# A nanobody on the helical face of a Clostridioides difficile regulator

The surface we are looking at is mostly helical and rich in phenylalanine and leucine, with lysines along one edge. It belongs to a BlaI/MecI/CopY family transcriptional regulator from Clostridioides difficile, and a nanobody covers it with all three CDR loops and part of its framework.

The target: MCLKKLSKLELVIMKFIWNLDIKTNSYEIIDYMKEEHNLPEKVALKTLSKLSKKRFLYVQETGKCMYYTVAIKEKAYLKLFFKRFCTFLDINSKYAFSF

The starting nanobody: QVQLVESGGGLVQAGDSLRLSCAASGRTSDIAAVAWFRQAPGKEREFVAAIFLIFESAYYADSVRGRFTISKDNAKNTVNLRMNSLKSEDTAIYYCAAVGYENLFGPYSSRKYLYWGQGTQVTVSS

The predicted pose of the binder on its target:
Amino acid sequence: MCLKKLSKLELVIMKFIWNLDIKTNSYEIIDYMKEEHNLPEKVALKTLSKLSKKRFLYVQETGKCMYYTVAIKEKAYLKLFFKRFCTFLDINSKYAFSF
Amino acid sequence: QVQLVESGGGLVQAGDSLRLSCAASGRTSDIAAVAWFRQAPGKEREFVAAIFLIFESAYYADSVRGRFTISKDNAKNTVNLRMNSLKSEDTAIYYCAAVGYENLFGPYSSRKYLYWGQGTQVTVSS
């Protein structure tokens, strides 16, 4: 699996979507980003487009709404993050982490 | 760009608790993970615990699992290591280290920027 790097903002949005564990519409994501992170709607929509292009989300347009479903699960990304963390710190799995 | 300062070390008795803090300053928004390491005299530096800040996921070496707790304090911009049920084997200099998010996913572009504190001594007497 060749996972693309997520920016910090992309991770924030994915963390929200992963925590919902259901199909999520763009209005819910926009409201969350505005209320919790004080981000303009334009920035949230651009970020969602990037996540879809990176294949982290499937997008479906129904009427006036865009709906998103998770393509890459949180555990898959966390495993990659953990693996890179161990490699970066030069820690082998024998010492490092009880996962 | 990031400066780390450990505090909270000292001399304690076996069975006691101690709380270490790692204070970060500078460009701290780029930090993805904070880890604690320790080094006893005559031994190699070993991993103790880590926290991934966005996920708030904590990871521990087997020797400290169940006794130590790593957590973040957003108000003080610190990462804390609460050490319970201390043993003489826990005697070491404890270092905090931080790694930037951009450094974790770039095999060669990261330039291996791992930020280290200067360490705090923990001594556990029996």

Every complex here is a model, and every binding outcome is a prediction drawn from those models. Numbering runs sequentially along each chain, without an antibody scheme. Mutations are always in the binder, and each variant is compared with the parent, the best design up to that point.

## The loops over the helical face

It seems that E102->W, N103->Y and L114->F, placed together in CDR3, are strongly unfavorable to predicted binding. In the parent, E102 has no stable partner, N103 lies against target F88, and L114 touches target F88 and L89. The variant cannot be placed reliably on the target. Three larger rings may crowd this area, but we can't single one out.

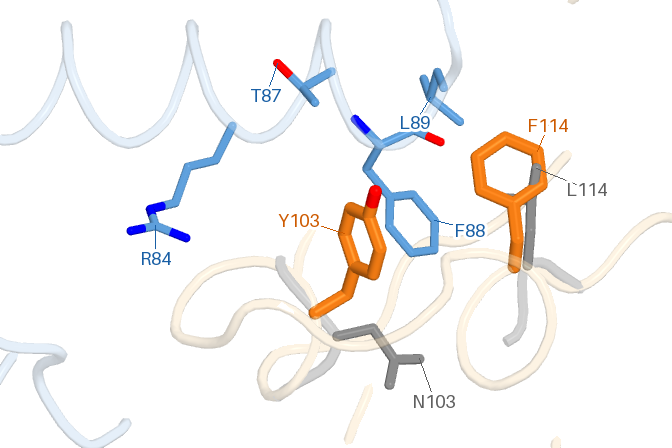
L114->F and N103->Y laid onto the parent's pose near target R84, T87, F88 and L89, with old side chains gray, new ones orange and target residues blue. Dashes in these pictures mark polar contacts in a single prediction; the discussion ignores those that don't recur across predictions.

Combining S29->G and A33->G in CDR1 with L114->D is unfavorable for predicted binding. The parent's S29 makes a backbone hydrogen bond to target K8, and A33 rests on target F85. No dependable pose emerges. The glycines could loosen the loop, and aspartate puts a charge where leucine met a greasy surface.

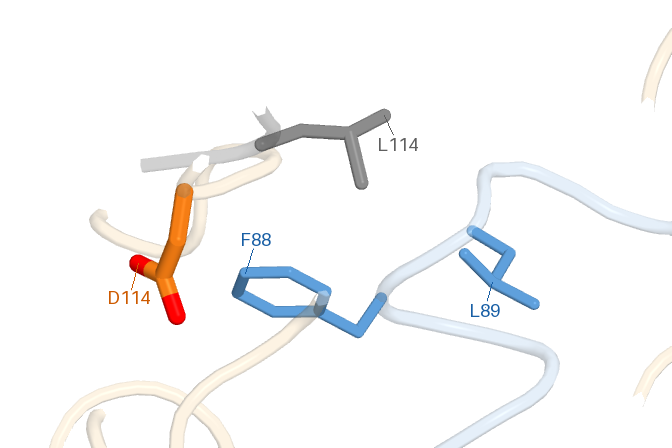
L114->D beside target F88 and L89.

Summary for F55->M, in CDR2: a predicted setback. The parent's ring spans target L11, K15, W18, E74 and L78, while the variant's position is uncertain. Perhaps a flexible methionine holds that patch less well in this setting.

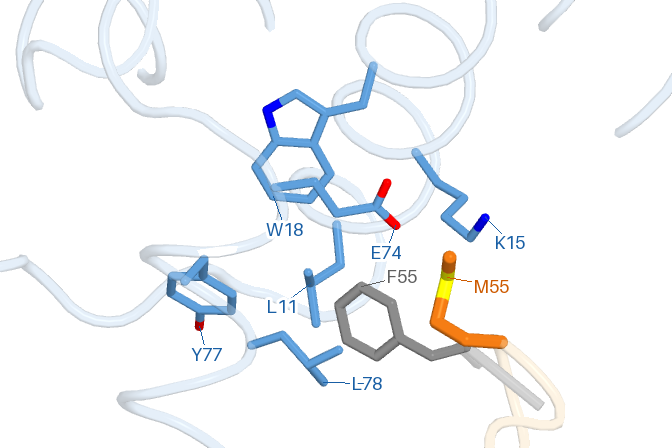
F55->M superposed on the parent's pose, among target L11, K15, W18, E74 and L78.

## Around the target's F85 and F88

With A33->M and S110->D, affinity for the target is estimated to be higher than the parent's. Alanine reached only target F85, whereas methionine reaches F81 too, plausibly filling space between the rings. In CDR3, S110 had no steady contact and D110 just grazes target F88. Elsewhere, binder F47 picks up target F82 and Y95, binder F52 trades target F82 and F85 for Y77, and binder Y101 leaves target K8. This variant becomes the parent.

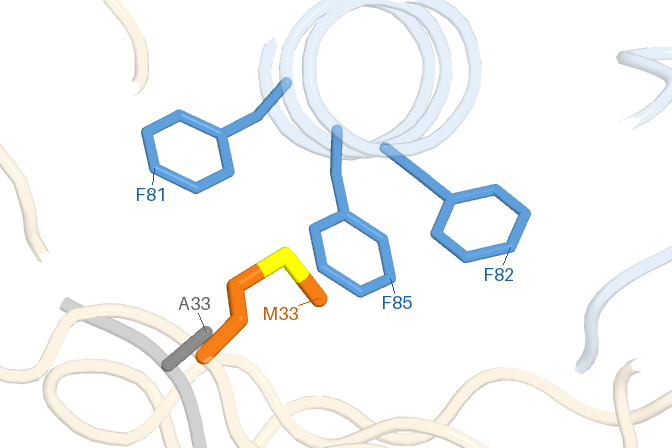
A33->M next to target F81, F82 and F85.

It seems that reverting with D110->S is strongly unfavorable to predicted binding, and the model no longer settles on a pose. So methionine at 33 is not enough by itself. The aspartate's faint contact with target F88 doesn't explain so large an effect.

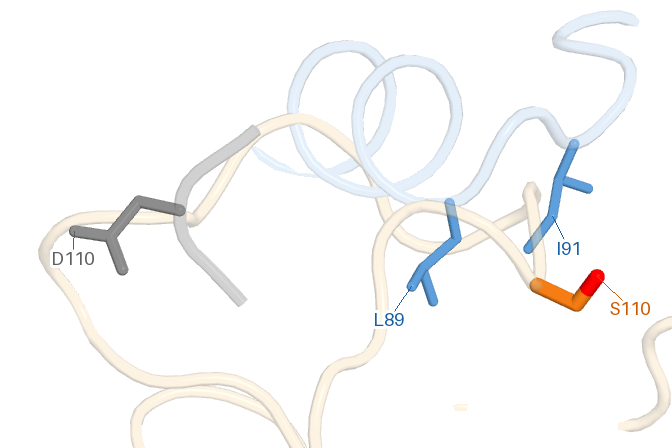
D110->S overlaid on the parent's pose, with target L89 and I91.

## CDR3 against the target's F81 and R84

L104->Y is very unfavorable for predicted binding. The parent's leucine nestles among target F81, R84, F85 and F88, and its backbone hydrogen-bonds to R84. With tyrosine there is no trustworthy placement, possibly because the ring and its hydroxyl need more room than the site offers.

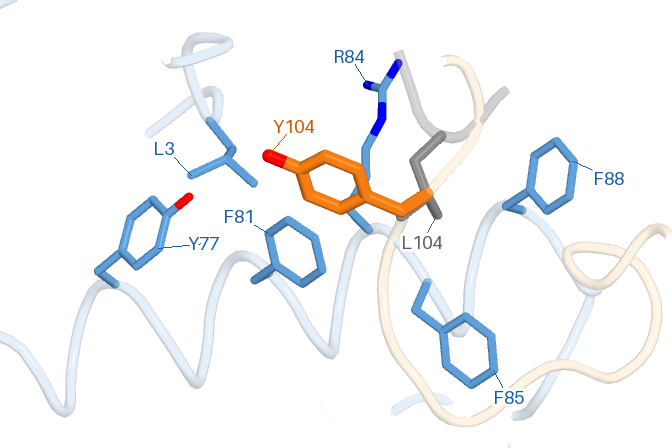
L104->Y set onto the parent's pose, near target F81, R84, F85 and F88.

Summary for L104->I: a large predicted setback, again without a clear pose. Isoleucine is just as large and hydrophobic as leucine, but it branches closer to the backbone. That shape may sit poorly in the loop as this parent holds it.

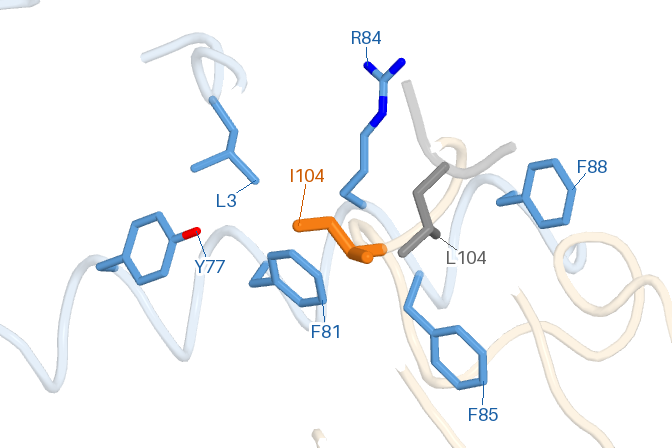
L104->I superposed on the parent's pose, with target F81, R84, F85 and F88.

For F55->M, L104->I and F105->Y together, affinity is estimated to be far below the parent's. F105 normally lies against target L3, K5 and F81, and tyrosine adds a hydroxyl to that ring. With the variant's placement unresolved, we can't tell whether the hydroxyl finds a partner. The other two mutations have each already lost on their own.

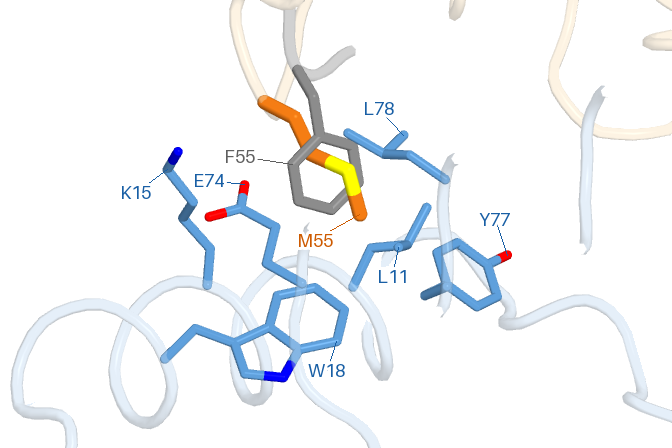
F55->M near target L11, K15, W18 and L78.

It seems that pairing I54->D with L104->I is also strongly unfavorable to predicted binding. I54, in CDR2, hydrogen-bonds through its backbone to target K15. An aspartate might be attracted to that lysine, but no convincing complex forms, and L104->I could account for the loss unaided.

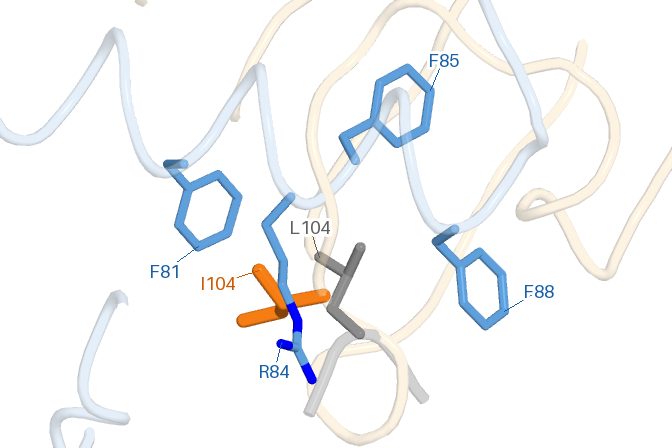
L104->I laid onto the parent's pose, by target F81, R84, F85 and F88.

F105->W is highly unfavorable for predicted binding. The phenylalanine's contacts with target L3, K5 and F81 give way to an ill-defined pose. The bulkier indole may be hard to accommodate at this edge.

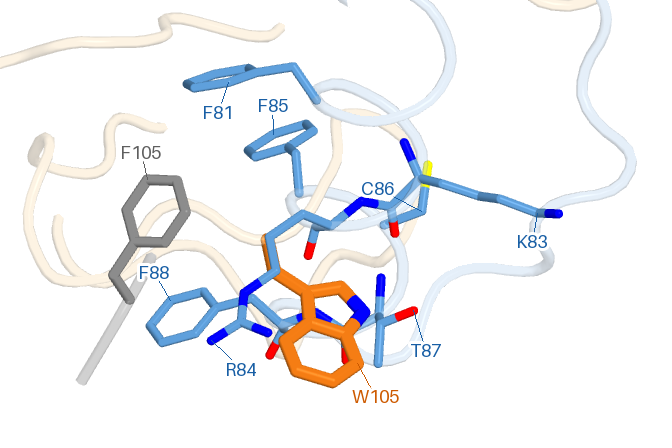
F105->W overlaid on the parent's pose, with target F81, R84, F85 and F88.

## CDR2 and the flank of CDR3

Summary for A58->V, N103->D and Y108->F: a large predicted setback. In CDR2, A58 only brushed target S98 and F99, and V58 forms a backbone-to-backbone hydrogen bond with S98. D103 still lies against target F88. But F108 loses the tyrosine's contact with target T87, and binder F52 leaves target Y77. Those losses, or a charge beside an aromatic ring, may outweigh the new bond.

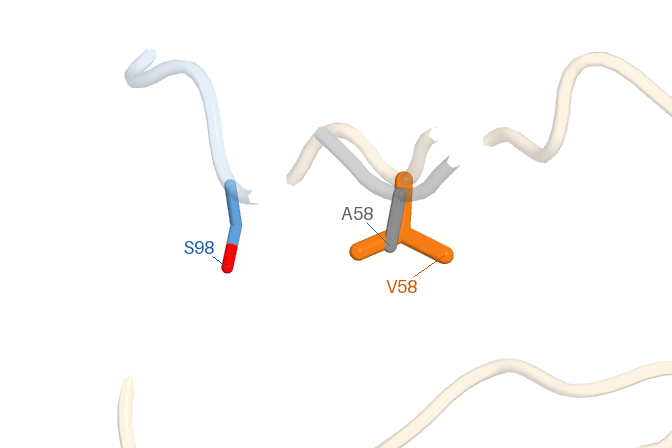
A58->V beside target S98.

The variant with F52->Q, F55->L and A58->Q has an estimated affinity far below the parent's. F52 covers target Y77, L78 and F81, and F55 covers target L11, K15, W18 and L78. Replacing both rings, one with a polar amide, probably gives up too much hydrophobic contact, though the lack of a reliable pose leaves that a guess.

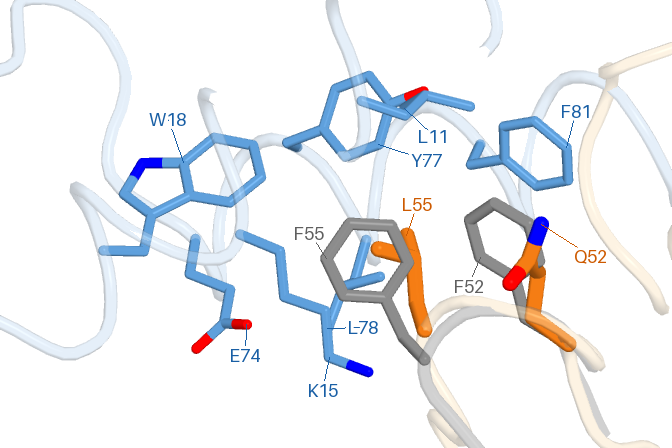
F55->L and F52->Q superposed on the parent's pose, near target L11, K15, W18, Y77, L78 and F81.

It seems that F55->M, F105->Y and Y108->Q together are favorable to predicted binding. M55 keeps target K15, W18 and L78 and exchanges L11 for E74, while its binder neighbor E56 gains a salt bridge to K15. Y105 keeps target K5 and swaps L3 and F81 for R84. Q108 gives up target T87 and has no steady partner. The salt bridge may help, but the credit belongs to the set, and all three are carried forward.

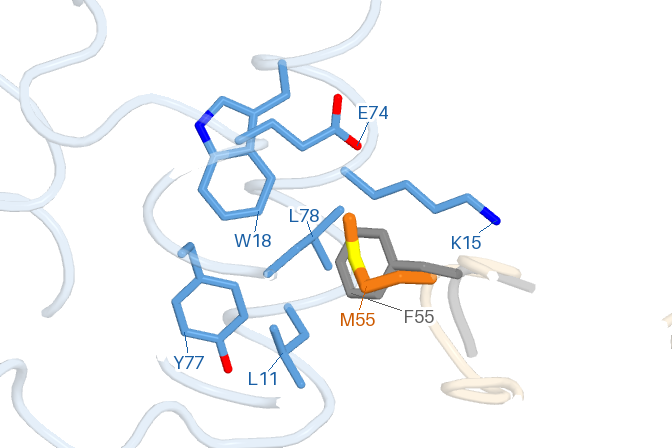
F55->M among target L11, K15, W18, E74 and L78.

## Between the target's first residues and F81

On this new parent, L104->I is favorable for predicted binding. Isoleucine keeps target F81 and F85 and the backbone bond to R84, but no longer packs against R84 or F88. Binder A32, I54 and Y105 gain target F81, V12 and L3, respectively. Meanwhile, binder D30 loses its salt bridge to target K8, binder F52 leaves target Y77, and binder Y101 loses its hydrogen bond to the backbone of target L6. We keep the isoleucine.

Notice that this sequence differs from the earlier F55->M, L104->I, F105->Y variant only by glutamine at 108. Here Q108 lies along target R84, T87 and F88 and hydrogen-bonds to the F88 backbone, which may steady the loop enough to suit isoleucine.

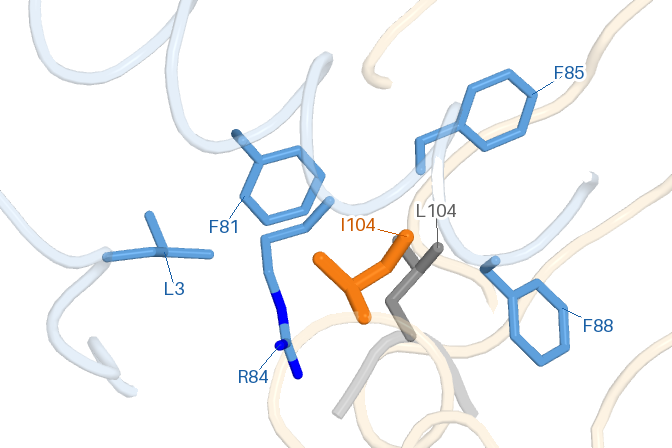
L104->I with target L3, F81, R84, F85 and F88.

Summary for Y105->W: a predicted setback. Both rings touch target L3, K4, K5 and F81, and tryptophan adds packing on R84. But the tyrosine's hydrogen bonds to target Y77 and the L6 backbone disappear. Binder D30 and Y101 recover their polar contacts, while binder S29, A32 and A50 lose target K8, F81 and F85, respectively. Tryptophan has now lost to both smaller rings, so bulk may matter as well as the missing hydroxyl.

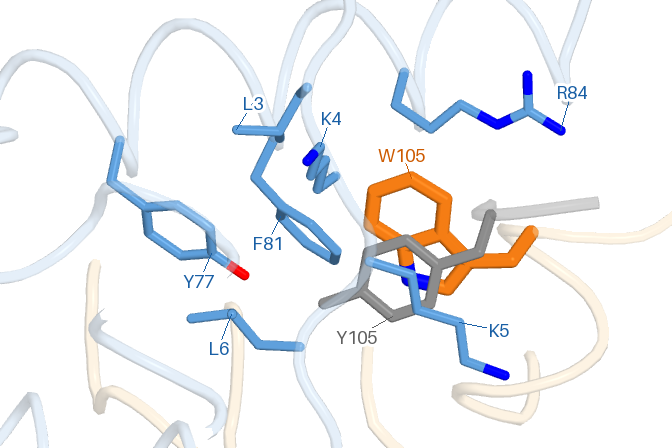
Y105->W near target L3, K4, K5, L6, Y77, F81 and R84.

## The target's K8 to W18 helix and the F88 patch

With F52->L, I54->P and L114->A, affinity is estimated to be much lower than the parent's, and the pose is undetermined. F52 contacts target L11, L78 and F81. I54 lies along target K8, L11 and V12, with a backbone bond to K15, and L114 covers target F88 and L89. All three side chains shrink, and proline also constrains the backbone, so several causes are plausible.

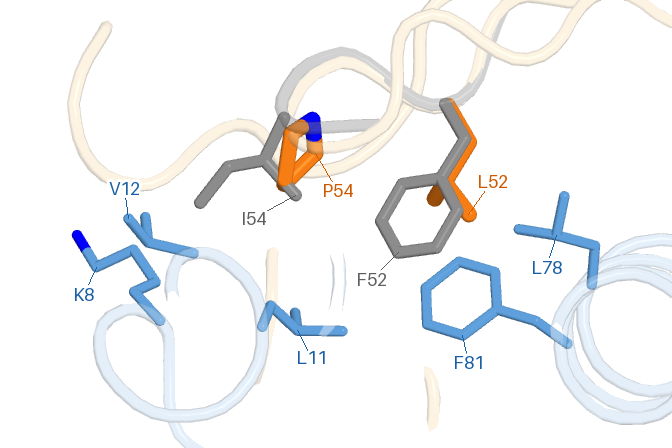
I54->P and F52->L laid onto the parent's pose, by target K8, L11, V12, L78 and F81.

It seems that M33->V, M55->L and Q108->D together are strongly unfavorable to predicted binding. V33 still touches target F81 and F85, and L55 merely exchanges target E74 for Y77. D108, however, loses all of the glutamine's contacts, perhaps because it is shorter and has no amide to donate a hydrogen bond. Binder A32 and Y101 also leave target F81, and binder I54 leaves target V12. Position 108 is a suspect, but it isn't tested alone here.

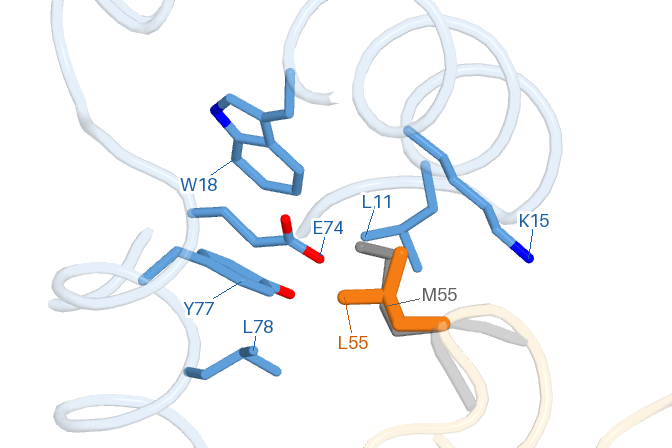
M55->L among target K15, W18, E74, Y77 and L78.

S29->D with L114->T is very unfavorable for predicted binding. Aspartate near target K8 sounds attractive, but the serine's bond to that lysine comes from its backbone. Threonine offers target F88 and L89 less hydrophobic surface than leucine does. With no credible pose, we can't separate the two effects.

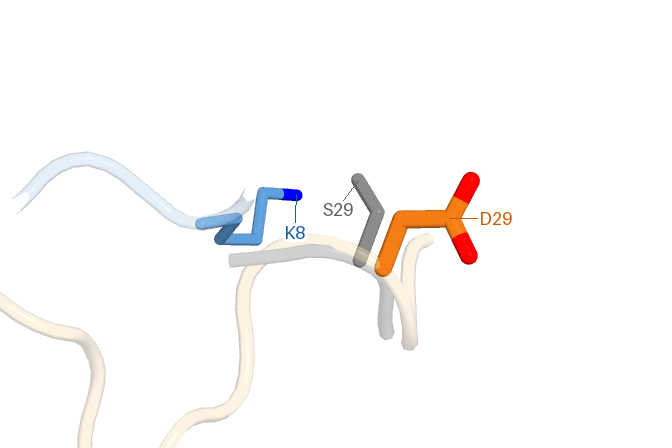
S29->D overlaid on the parent's pose, beside target K8.

## The whole interface

The best design carries A33->M, F55->M, L104->I, F105->Y, Y108->Q and S110->D. It is predicted to bind far better than the start, and its interface is modeled with confidence.

Its sequence: QVQLVESGGGLVQAGDSLRLSCAASGRTSDIAMVAWFRQAPGKEREFVAAIFLIMESAYYADSVRGRFTISKDNAKNTVNLRMNSLKSEDTAIYYCAAVGYENIYGPQSDRKYLYWGQGTQVTVSS

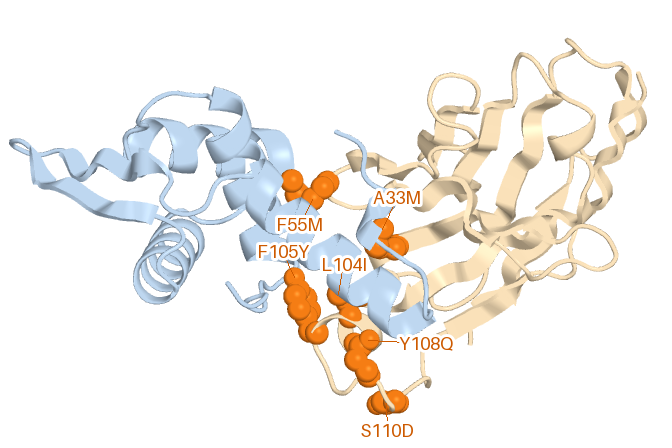
The final complex, with the target pale blue, the binder pale orange and side chains that differ from the start as orange spheres.

So what does this target want? The predictions favor hydrophobic cover over its F81, F85, F88 and L89, supplied by binder M33, V99, I104 and L114, with framework F37 and F47 alongside. Toward the target's L11, W18 and L78, they favor keeping binder F52 and I54, and in the final setting a methionine at 55 beside the E56 salt bridge to target K15.

In CDR3, they favor tyrosine at 105 and glutamine at 108, both able to hydrogen-bond to the target's backbone, and aspartate at 110, for reasons the contacts leave open. They disfavor tryptophan at 105 and, where tried, tyrosine at 104. Every variant that replaces F52 or L114 also loses, though always alongside other mutations. Finally, the predictions favor M55 and I104 only in the company of Y105 and Q108, so a mutation that loses on one parent can be worth trying again once its surroundings change.